Designing a minibinder for an Actinomycetota HIT domain protein

An arginine on one of the target's strands marks this site, offering a binder both backbone hydrogen bonds and a charged side chain. The target is a HIT domain-containing protein from Actinomycetota, possibly just one domain of it, and the binder has 70 residues.

Target sequence: MADGLNRMWAGWRGEYVAGIGEVPTDGCPLCGAVDPSGPQADWIVHRGRNCSVILNAFPYTSGHVLVLVNRHVASLESLTGDEADELWRLVRHSHRAIMAAYSPDGANIGANLGTAAGAGVPDHLHLHVLPRWEADTSFVTSVAGMRVLPEALDETAAKLKAAWPTDRPGTGRREADAS

Starting binder: MEVFLMVVSGKNYDYYVALFLEAAEKAKEKGGDEEAILEAAEDFAQSLIDDGVKFYVYELDGDIFILILD

This is the structural model for those sequences.
């Protein structure tokens, strides 16, 4: 049986790792993902004061990001006003960056609250923002049941960082540049 | 059940995609059933191991994801 394929395998370390979004650790994978000094810092598209935008670890379309609070909280009711305002602002910015980088036909914005809704990390609130195309056939040829994401993740990160809005409505201006 | 390839680095993307799709063609030639797909994915992963390539393999909802870090 495909024992090696039923387990996470870190080929460069010659060991098995477990779970989705998990390296064997005690911590929350999303707390780790937003850590600007952590090993996944290259996948942080934008880090704001209270919230961050990161690449989704398991994208079904190029440009799929997660918008999340930096603090480890599970519920909408636990958000401070500033966190809620920034969260929605970064969703809007993520949508703009995706539209600029990919010119998709549309987008999905949403959250899965709780395990029953399909949340992979139910204890750390995150919103999905992803591009959509009418056919969703933008990826490279699917042969049998084997599929390829249509671009490398470093290219996705670069496109979204380059397309990230610099003229944010209702936010502060660049520091001394306003003079 | 499907097997997905993701590649971190654009430098090697075309190479790994070509190897992966070559394995996929072999699975198709063997009938394209789940056993053929798993065998092809294992052969592909073994070639990565043989070449010292860093990667992860994940299982989610019955689908398999291969994430190449190089």
């Amino acid at each position: 049986m495909a024992d090696g394929l039923n387990r996470m395998w870190a080929g460069w370390r010659g060991e098995y790792v477990a779970g989705i979004g998990e390296v064997p650790t005690d911590g929350c994978p999303l707390c780790g993902a937003v850590d600007p000094s952590g090993p996944q810092a290259d996948w942080i598209v934008h880090r704001g004061r209270n919230c961050s935008v990161i690449l989704n670890a398991f994208p079904y379309t190029s440009g799929h990001v997660l918008v999340l609070v930096n603090r480890h909280v599970a519920s909408l009711e636990s958000l401070t006003g500033d966190e809620a305002d920034e969260l929605w602002r970064l969703v809007r910015h993520s949508h703009r960056a995706i539209m600029a980088a990919y010119s998709p036909d549309g987008a999905n914005i949403g959250a899965n609250l709780g395990t029953a809704a399909g949340a992979g990390v139910p204890d750390h609130l995150h919103l999905h923002v992803l591009p959509r195309w009418e056919a969703d056939t933008s990826f490279v040829t699917s042969v049998a049941g084997m599929r390829v994401l249509p671009e490398a993740l470093d290219e996705t990160a670069a496109k979204l960082k380059a397309a990230w809005p610099t003229d944010r409505p209702g936010t502060g201006r660049r520091e001394a540049d306003a003079s | 059940m499907e097997v997905f390839l993701m590649v971190v680095s654009g430098k090697n993307y075309d190479y790994y995609v070509a190897l992966f799709l070559e394995a996929a063609e072999k699975a198709k030639e063997k009938g394209g059933d789940e056993e053929a797909i798993l065998e092809a994915a294992e052969d592909f992963a073994q070639s990565l191991i043989d070449d010292g390539v860093k990667f992860y393999v994940y299982e989610l909802d019955g689908d398999i994801f291969i994430l190449i870090l190089d």

That arginine is target R147. The binder's first strand pairs with the target from G145 to L153, its first helix lies over the same stretch, and its other strands reach target F58 and Y60. Every structure and binding outcome here is a computed prediction, untested by experiment. Each step mutates the baseline, meaning the best design so far, and mutations always name binder residues.

E59, on the binder's second strand, grazes target L5. Is E59→K an improvement or a regression in binding? Neither; it is predicted to perform on par, and the baseline stands. The lysine hydrogen-bonds to target N6 and rests against W9, but these contacts bring no evident gain.

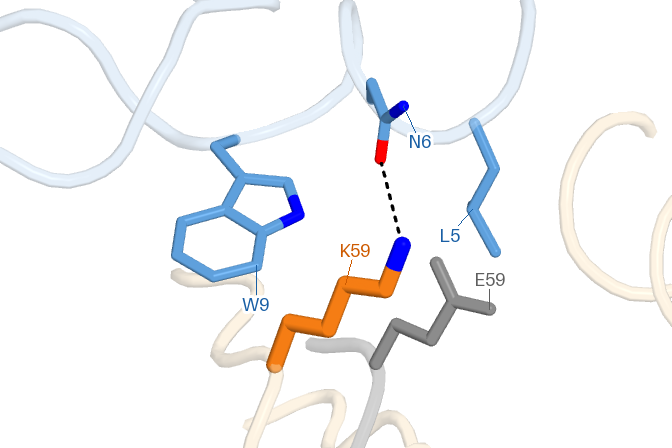
E59→K beside target L5, N6 and W9, with the old side chain gray, the new one orange and target residues blue. Throughout, dashed lines are the polar contacts of just the one model drawn; the text counts only contacts that most of the models share.

M6, on the binder's first strand, lies against target P59 and L149. What is M6→Q likely to do to binding? It is predicted to enhance it, and becomes the baseline. Glutamine contacts target L149 and L153, while binder D63 gains a hydrogen bond to target Y60. A neutral amide may suit the nearby target backbone while preserving much of methionine's reach.

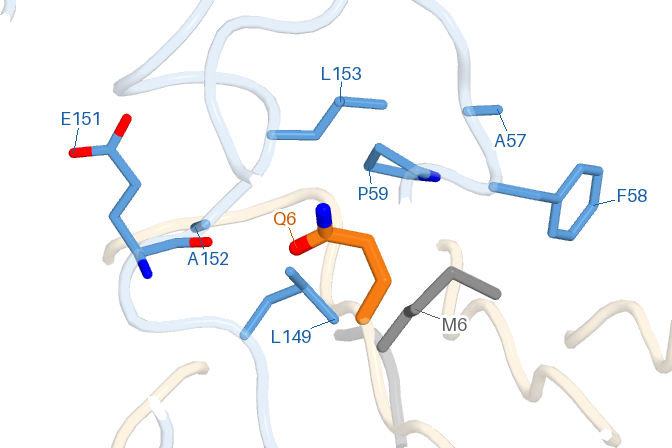
M6→Q among target P59, L149, E151 and L153.

Binder Y58, on the second strand, leans on target F58. What happens to binding with Y58→R? Predicted binding goes up, and the mutation is kept. Arginine still meets target F58, and binder Q6 gains a hydrogen bond to the backbone of target L153. Attraction between a positive charge and an aromatic ring is a plausible reason.

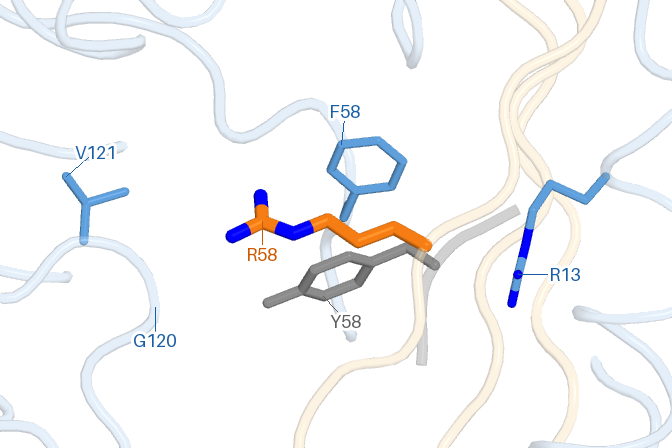
Y58→R with target R13, F58, G120 and V121.

Binder E2 forms a salt bridge with target R147, binder L5 pairs with the target strand and touches its V148, and binder L67, on the third strand, meets target F58. Would you expect E2→D/L5→F/L67→M to help? No, it is expected to hinder engagement, and is dropped. Those contacts survive and the methionine adds target A57, but binder Q6 loses its hydrogen bond and binder F20 leaves target R147. The larger ring at position 5 may disturb its neighbors, though no mutation is tested alone.

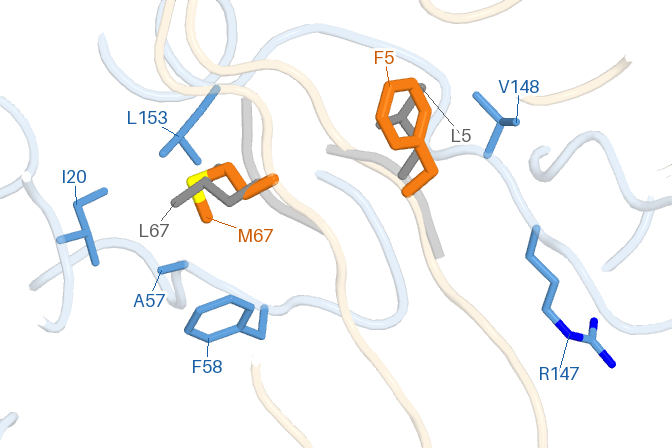
L5→F/L67→M near target A57, F58, R147 and V148.

On the binder's first helix, Y13 hydrogen-bonds to the backbone of target L149 and P150. On its second, L38 contacts target G4, L5 and M8, while binder A41 skims target M8, W12 and M146. Does Y13→W/L38→N/A41→S retain, exceed or fall short of baseline binding? It is predicted to retain it, and is not adopted. Tryptophan stays against target P150 and A152 without the hydrogen bonds, asparagine only brushes target W9, and serine settles against it. Gains and losses may cancel.

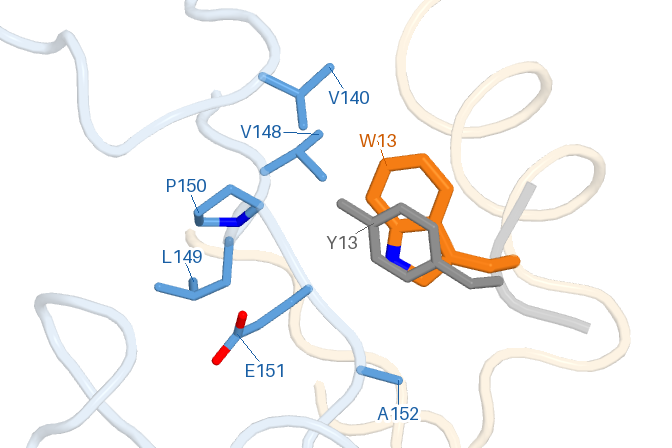
Y13→W beside target L149, P150, E151 and A152.

Binder K28, on the first helix, rests on target V143. Is K28→A an improvement or a regression? Neither; modelled binding is on par, so lysine stays. Alanine hardly reaches target V143 and A144, suggesting that the longer side chain's contact contributes little.

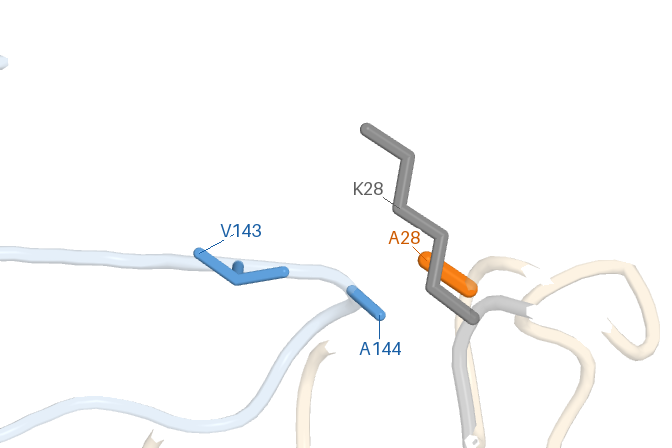
K28→A next to target V143 and A144.

Binder E2 pairs with target R147, binder V8 sits in a loop against target W43, and the backbone of binder G10, in the first helix, bonds to target D154. What is E2→D/V8→A/G10→K likely to do to binding? The prediction is an enhancement, and all three carry forward. Those contacts persist, the lysine adds a salt bridge to target E155, and the hydrogen bond from binder Q6 moves to the backbone of target E151. A positive charge beside this acidic patch is an appealing explanation, although the mutations share the credit.

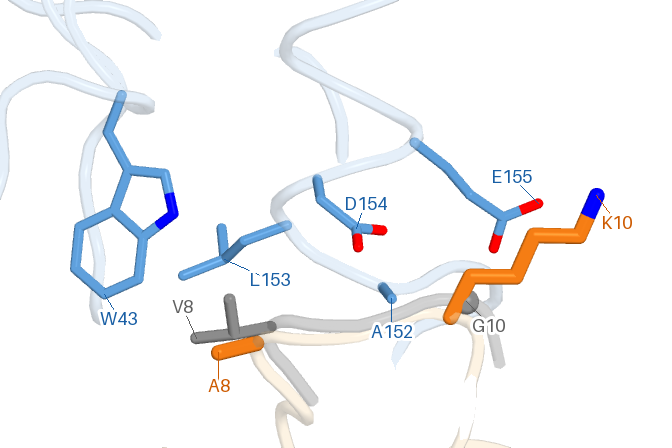
V8→A/G10→K with target W43, L153, D154 and E155.

Binder G32 lies in a loop, just within reach of target A144. What happens to binding with G32→V? It is expected to stay put, and the baseline is unchanged. Valine makes fuller contact with target A144, but other contacts come and go, apparently leaving no net benefit.

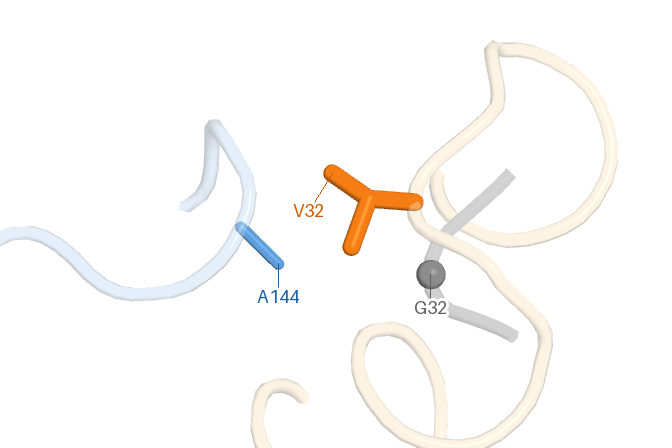
G32→V beside target A144.

Binder A24, on the first helix, fits against target V143 and M146. Binder E42, on the second, touches target M8 and forms a salt bridge with R7, while the binder's loop residue L69 grazes target W43. Would you expect A24→K/E42→K/L69→F to help? No, predicted engagement suffers, and the set is discarded. The new side chains reach the target at A144 and M146, at W9 and at W43, respectively, but the binder shifts and its L21 loses target T141 and V148. A long lysine in alanine's place may displace the first helix, though the charge reversal at 42 could also matter.

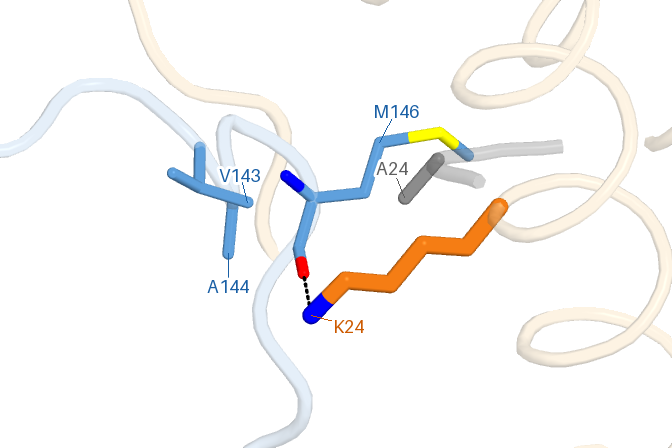
A24→K among target V143, A144 and M146.

Binder A45, on the second helix, touches target W12. On the second strand, binder Y56 contacts target Y16, G19 and F58, and the backbone of binder L60 bonds to target Y60. Does A45→I/Y56→Q/L60→I retain, exceed or fall short of baseline binding? It exceeds it in the prediction and becomes the baseline. Binder I45 keeps target W12, the glutamine keeps only target F58, and binder I60 adds contact with that ring. Branched hydrophobic side chains may fit these aromatics better, but the individual effects are unresolved.

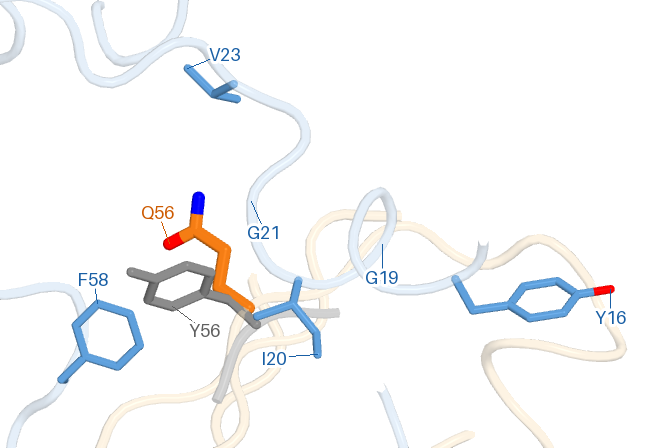
Y56→Q near target Y16, G19, I20 and F58.

Binder L5, in the middle of the first strand, makes backbone hydrogen bonds with target R147 and L149. Is L5→Q an improvement or a regression? A large predicted regression, so leucine stays. The variant cannot be placed reliably on the target, leaving its contacts unknown. A polar side chain here may undermine the hydrophobic packing that holds the strand in position for pairing.

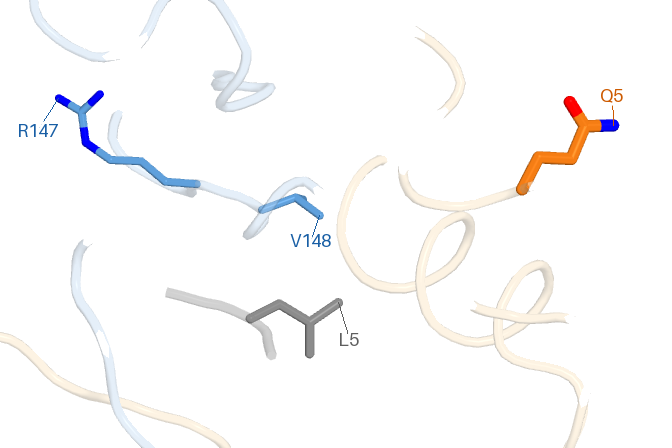
L5→Q laid onto the earlier design's pose, beside target R147 and V148.

The backbone of binder A8 bonds to target L153 and D154, while binder L38 touches target G4 and binder L67 meets target F58. What is A8→I/L38→Y/L67→F likely to do to binding? It is predicted to diminish it sharply, and is rejected. Tyrosine reaches target L5, and isoleucine and phenylalanine both press on target L153. The backbone bond to that residue disappears, as do the binder's Q6 hydrogen bond and K10 salt bridge. Added bulk may be prying this end of the interface apart.

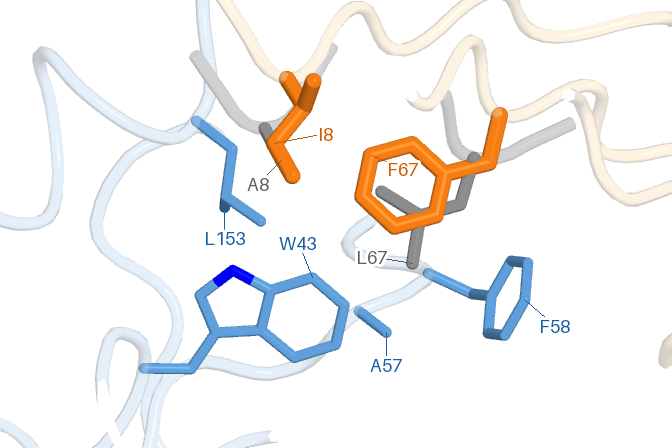
A8→I/L67→F with target W43, A57, F58 and L153.

The binder's F4, on the first strand, contacts target Y60, R147 and L149. Its F20, on the first helix, covers target M146 through V148, and its F65, on the third strand, meets target F58 and Y60. What happens to binding with F4→I/F20→K/F65→L? Computed binding drops steeply, so the rings stay. Isoleucine and leucine both miss target Y60. Lysine bonds to the backbone of target R147 but gives up V148, and binder L21 and I37 lose contacts too. The likely cost is lost hydrophobic coverage, which cannot be assigned to any one ring.

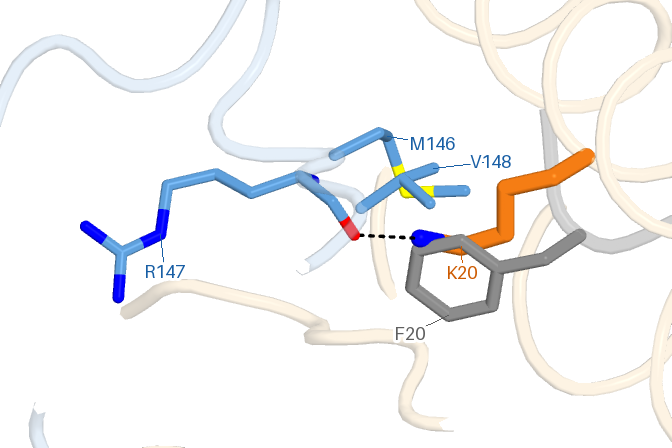
F20→K beside target M146, R147 and V148.

Binder Q6 touches target L149 and L153 and bonds to the E151 backbone. Binder K28 rests on target V143, and binder F55, on the second strand, skims target G19 and I20. Would you expect Q6→R/K28→E/F55→I to help? No, it is predicted to hinder engagement severely, and the baseline holds. Arginine contacts target P59 and L149 without the hydrogen bond, the other two make only glancing contact, and binder L21 loses target T141 and V148. Arginine may fit poorly at position 6, though its companions cannot be cleared.

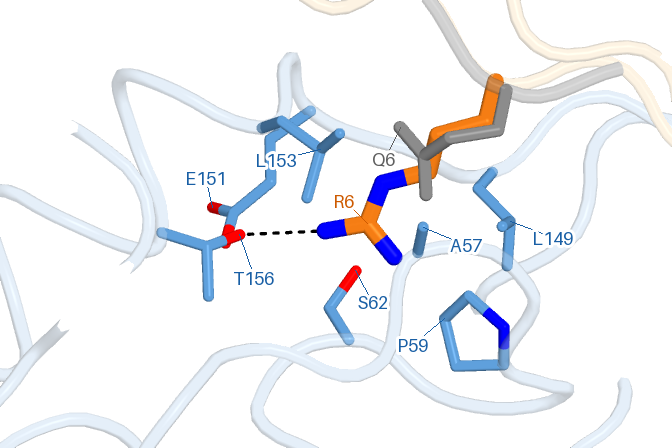
Q6→R among target P59, L149, E151 and L153.

Binder D2 pairs with target R147, binder A23 on the first helix grazes target M146, and binder E42 touches target M8. Does D2→E/A23→L/E42→L retain, exceed or fall short of baseline binding? It is expected to retain it, and is not carried forward. The salt bridge persists, binder L23 finds no lasting contact, and binder L42 spreads over target M8, W9 and W12. Either acid seems to serve at position 2, and the extra packing brings no clear reward.

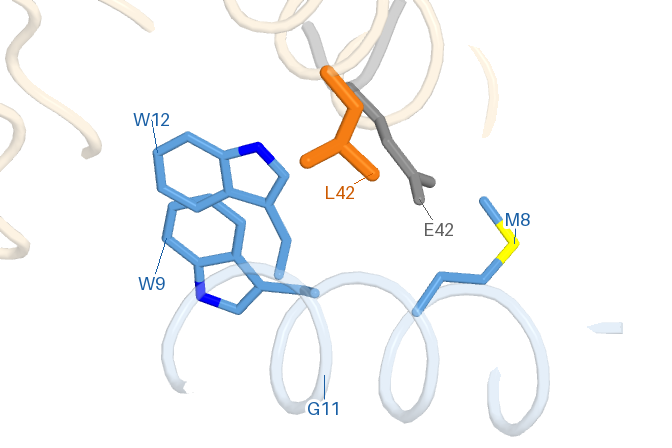
E42→L near target M8, W9, G11 and W12.

Binder K10 bonds through its backbone to target D154 and forms a salt bridge with E155. Is K10→R an improvement or a regression? Neither; predicted binding is level, and lysine remains. Arginine makes the same contacts, suggesting that the two positive side chains are interchangeable here.

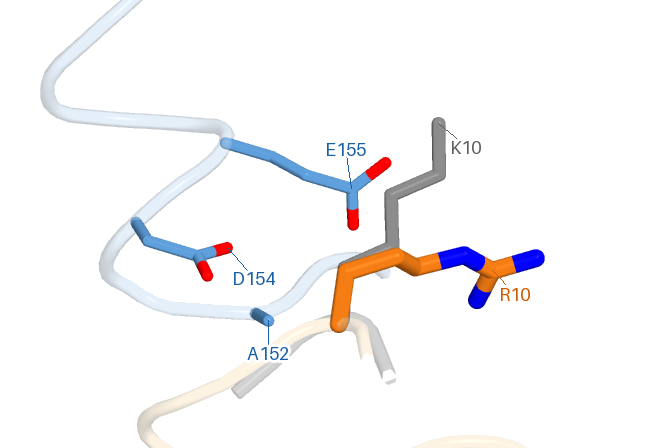
K10→R beside target A152, D154 and E155.

Binder E25, on the first helix, brushes target V143. Binder I37, on the second, contacts target A144 and M146, and binder R58 lies on target F58. What is E25→D/I37→L/R58→Y likely to do to binding? It is predicted to diminish it greatly, and is set aside. Aspartate stays marginal, leucine meets target G145 and M146, and tyrosine keeps target F58. However, binder Q56 loses that ring, and binder Q6 and I60 lose hydrogen bonds. Arginine alone outdid tyrosine earlier, so the reversal probably contributes.

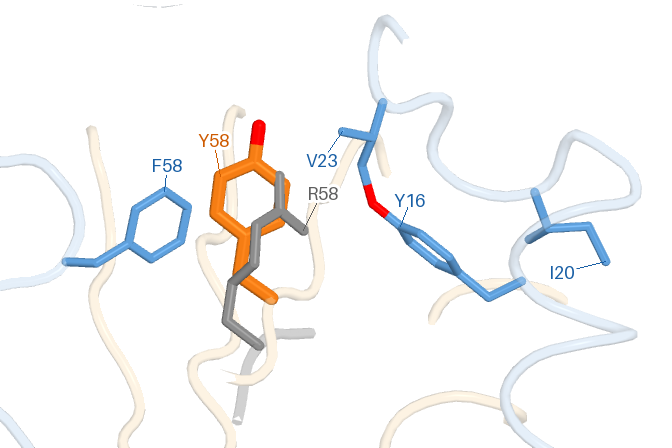
R58→Y with target Y16, I20, V23 and F58.

The best design overall carries E2→D/M6→Q/V8→A/G10→K/A45→I/Y56→Q/Y58→R/L60→I. It is predicted to bind far better than the start, with a confidently modelled interface.

Final binder: MDVFLQVASKKNYDYYVALFLEAAEKAKEKGGDEEAILEAAEDFIQSLIDDGVKFQVREIDGDIFILILD

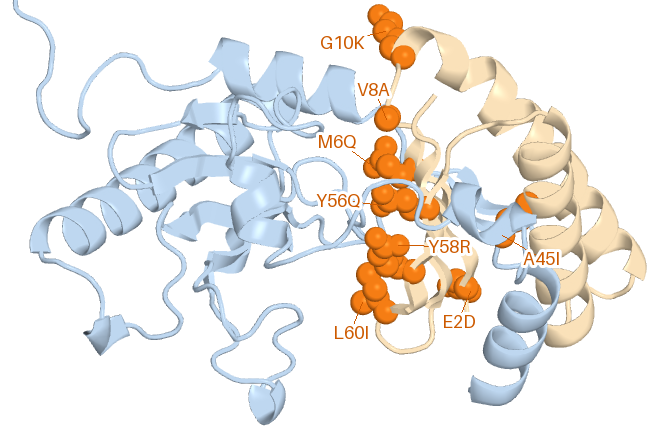
The final complex, with the target pale blue, the binder pale orange and side chains that differ from the start as orange spheres.

What does this target want from a binder? The predictions favor a strand, binder positions 3 to 8, paired with the target backbone from G145 to D154. Along and beside it, they favor an acid at 2 for target R147, leucine at 5, glutamine at 6, a modest side chain at 8, and lysine or arginine at 10 for target E155. The favored design covers target M146 through V148 with phenylalanine at 20, and target Y60 with phenylalanines at 4 and 65. It meets target F58 with arginine at 58, joined by glutamine at 56 and isoleucine at 60, and target W12 with isoleucine at 45. The preferences at 5, 6 and 58 rest on single mutations, while most others are inferred from combinations.

The predictions argue against a polar residue like glutamine at 5, and against combinations that strip the aromatic rings, add bulk near target L153, or put long positive side chains at 6, 20 or 24. Positions 28, 32 and 59 tolerate the single changes tried but offer no gain, so preserving the strand pairing and its hydrophobic cover comes before adding contacts at the edges.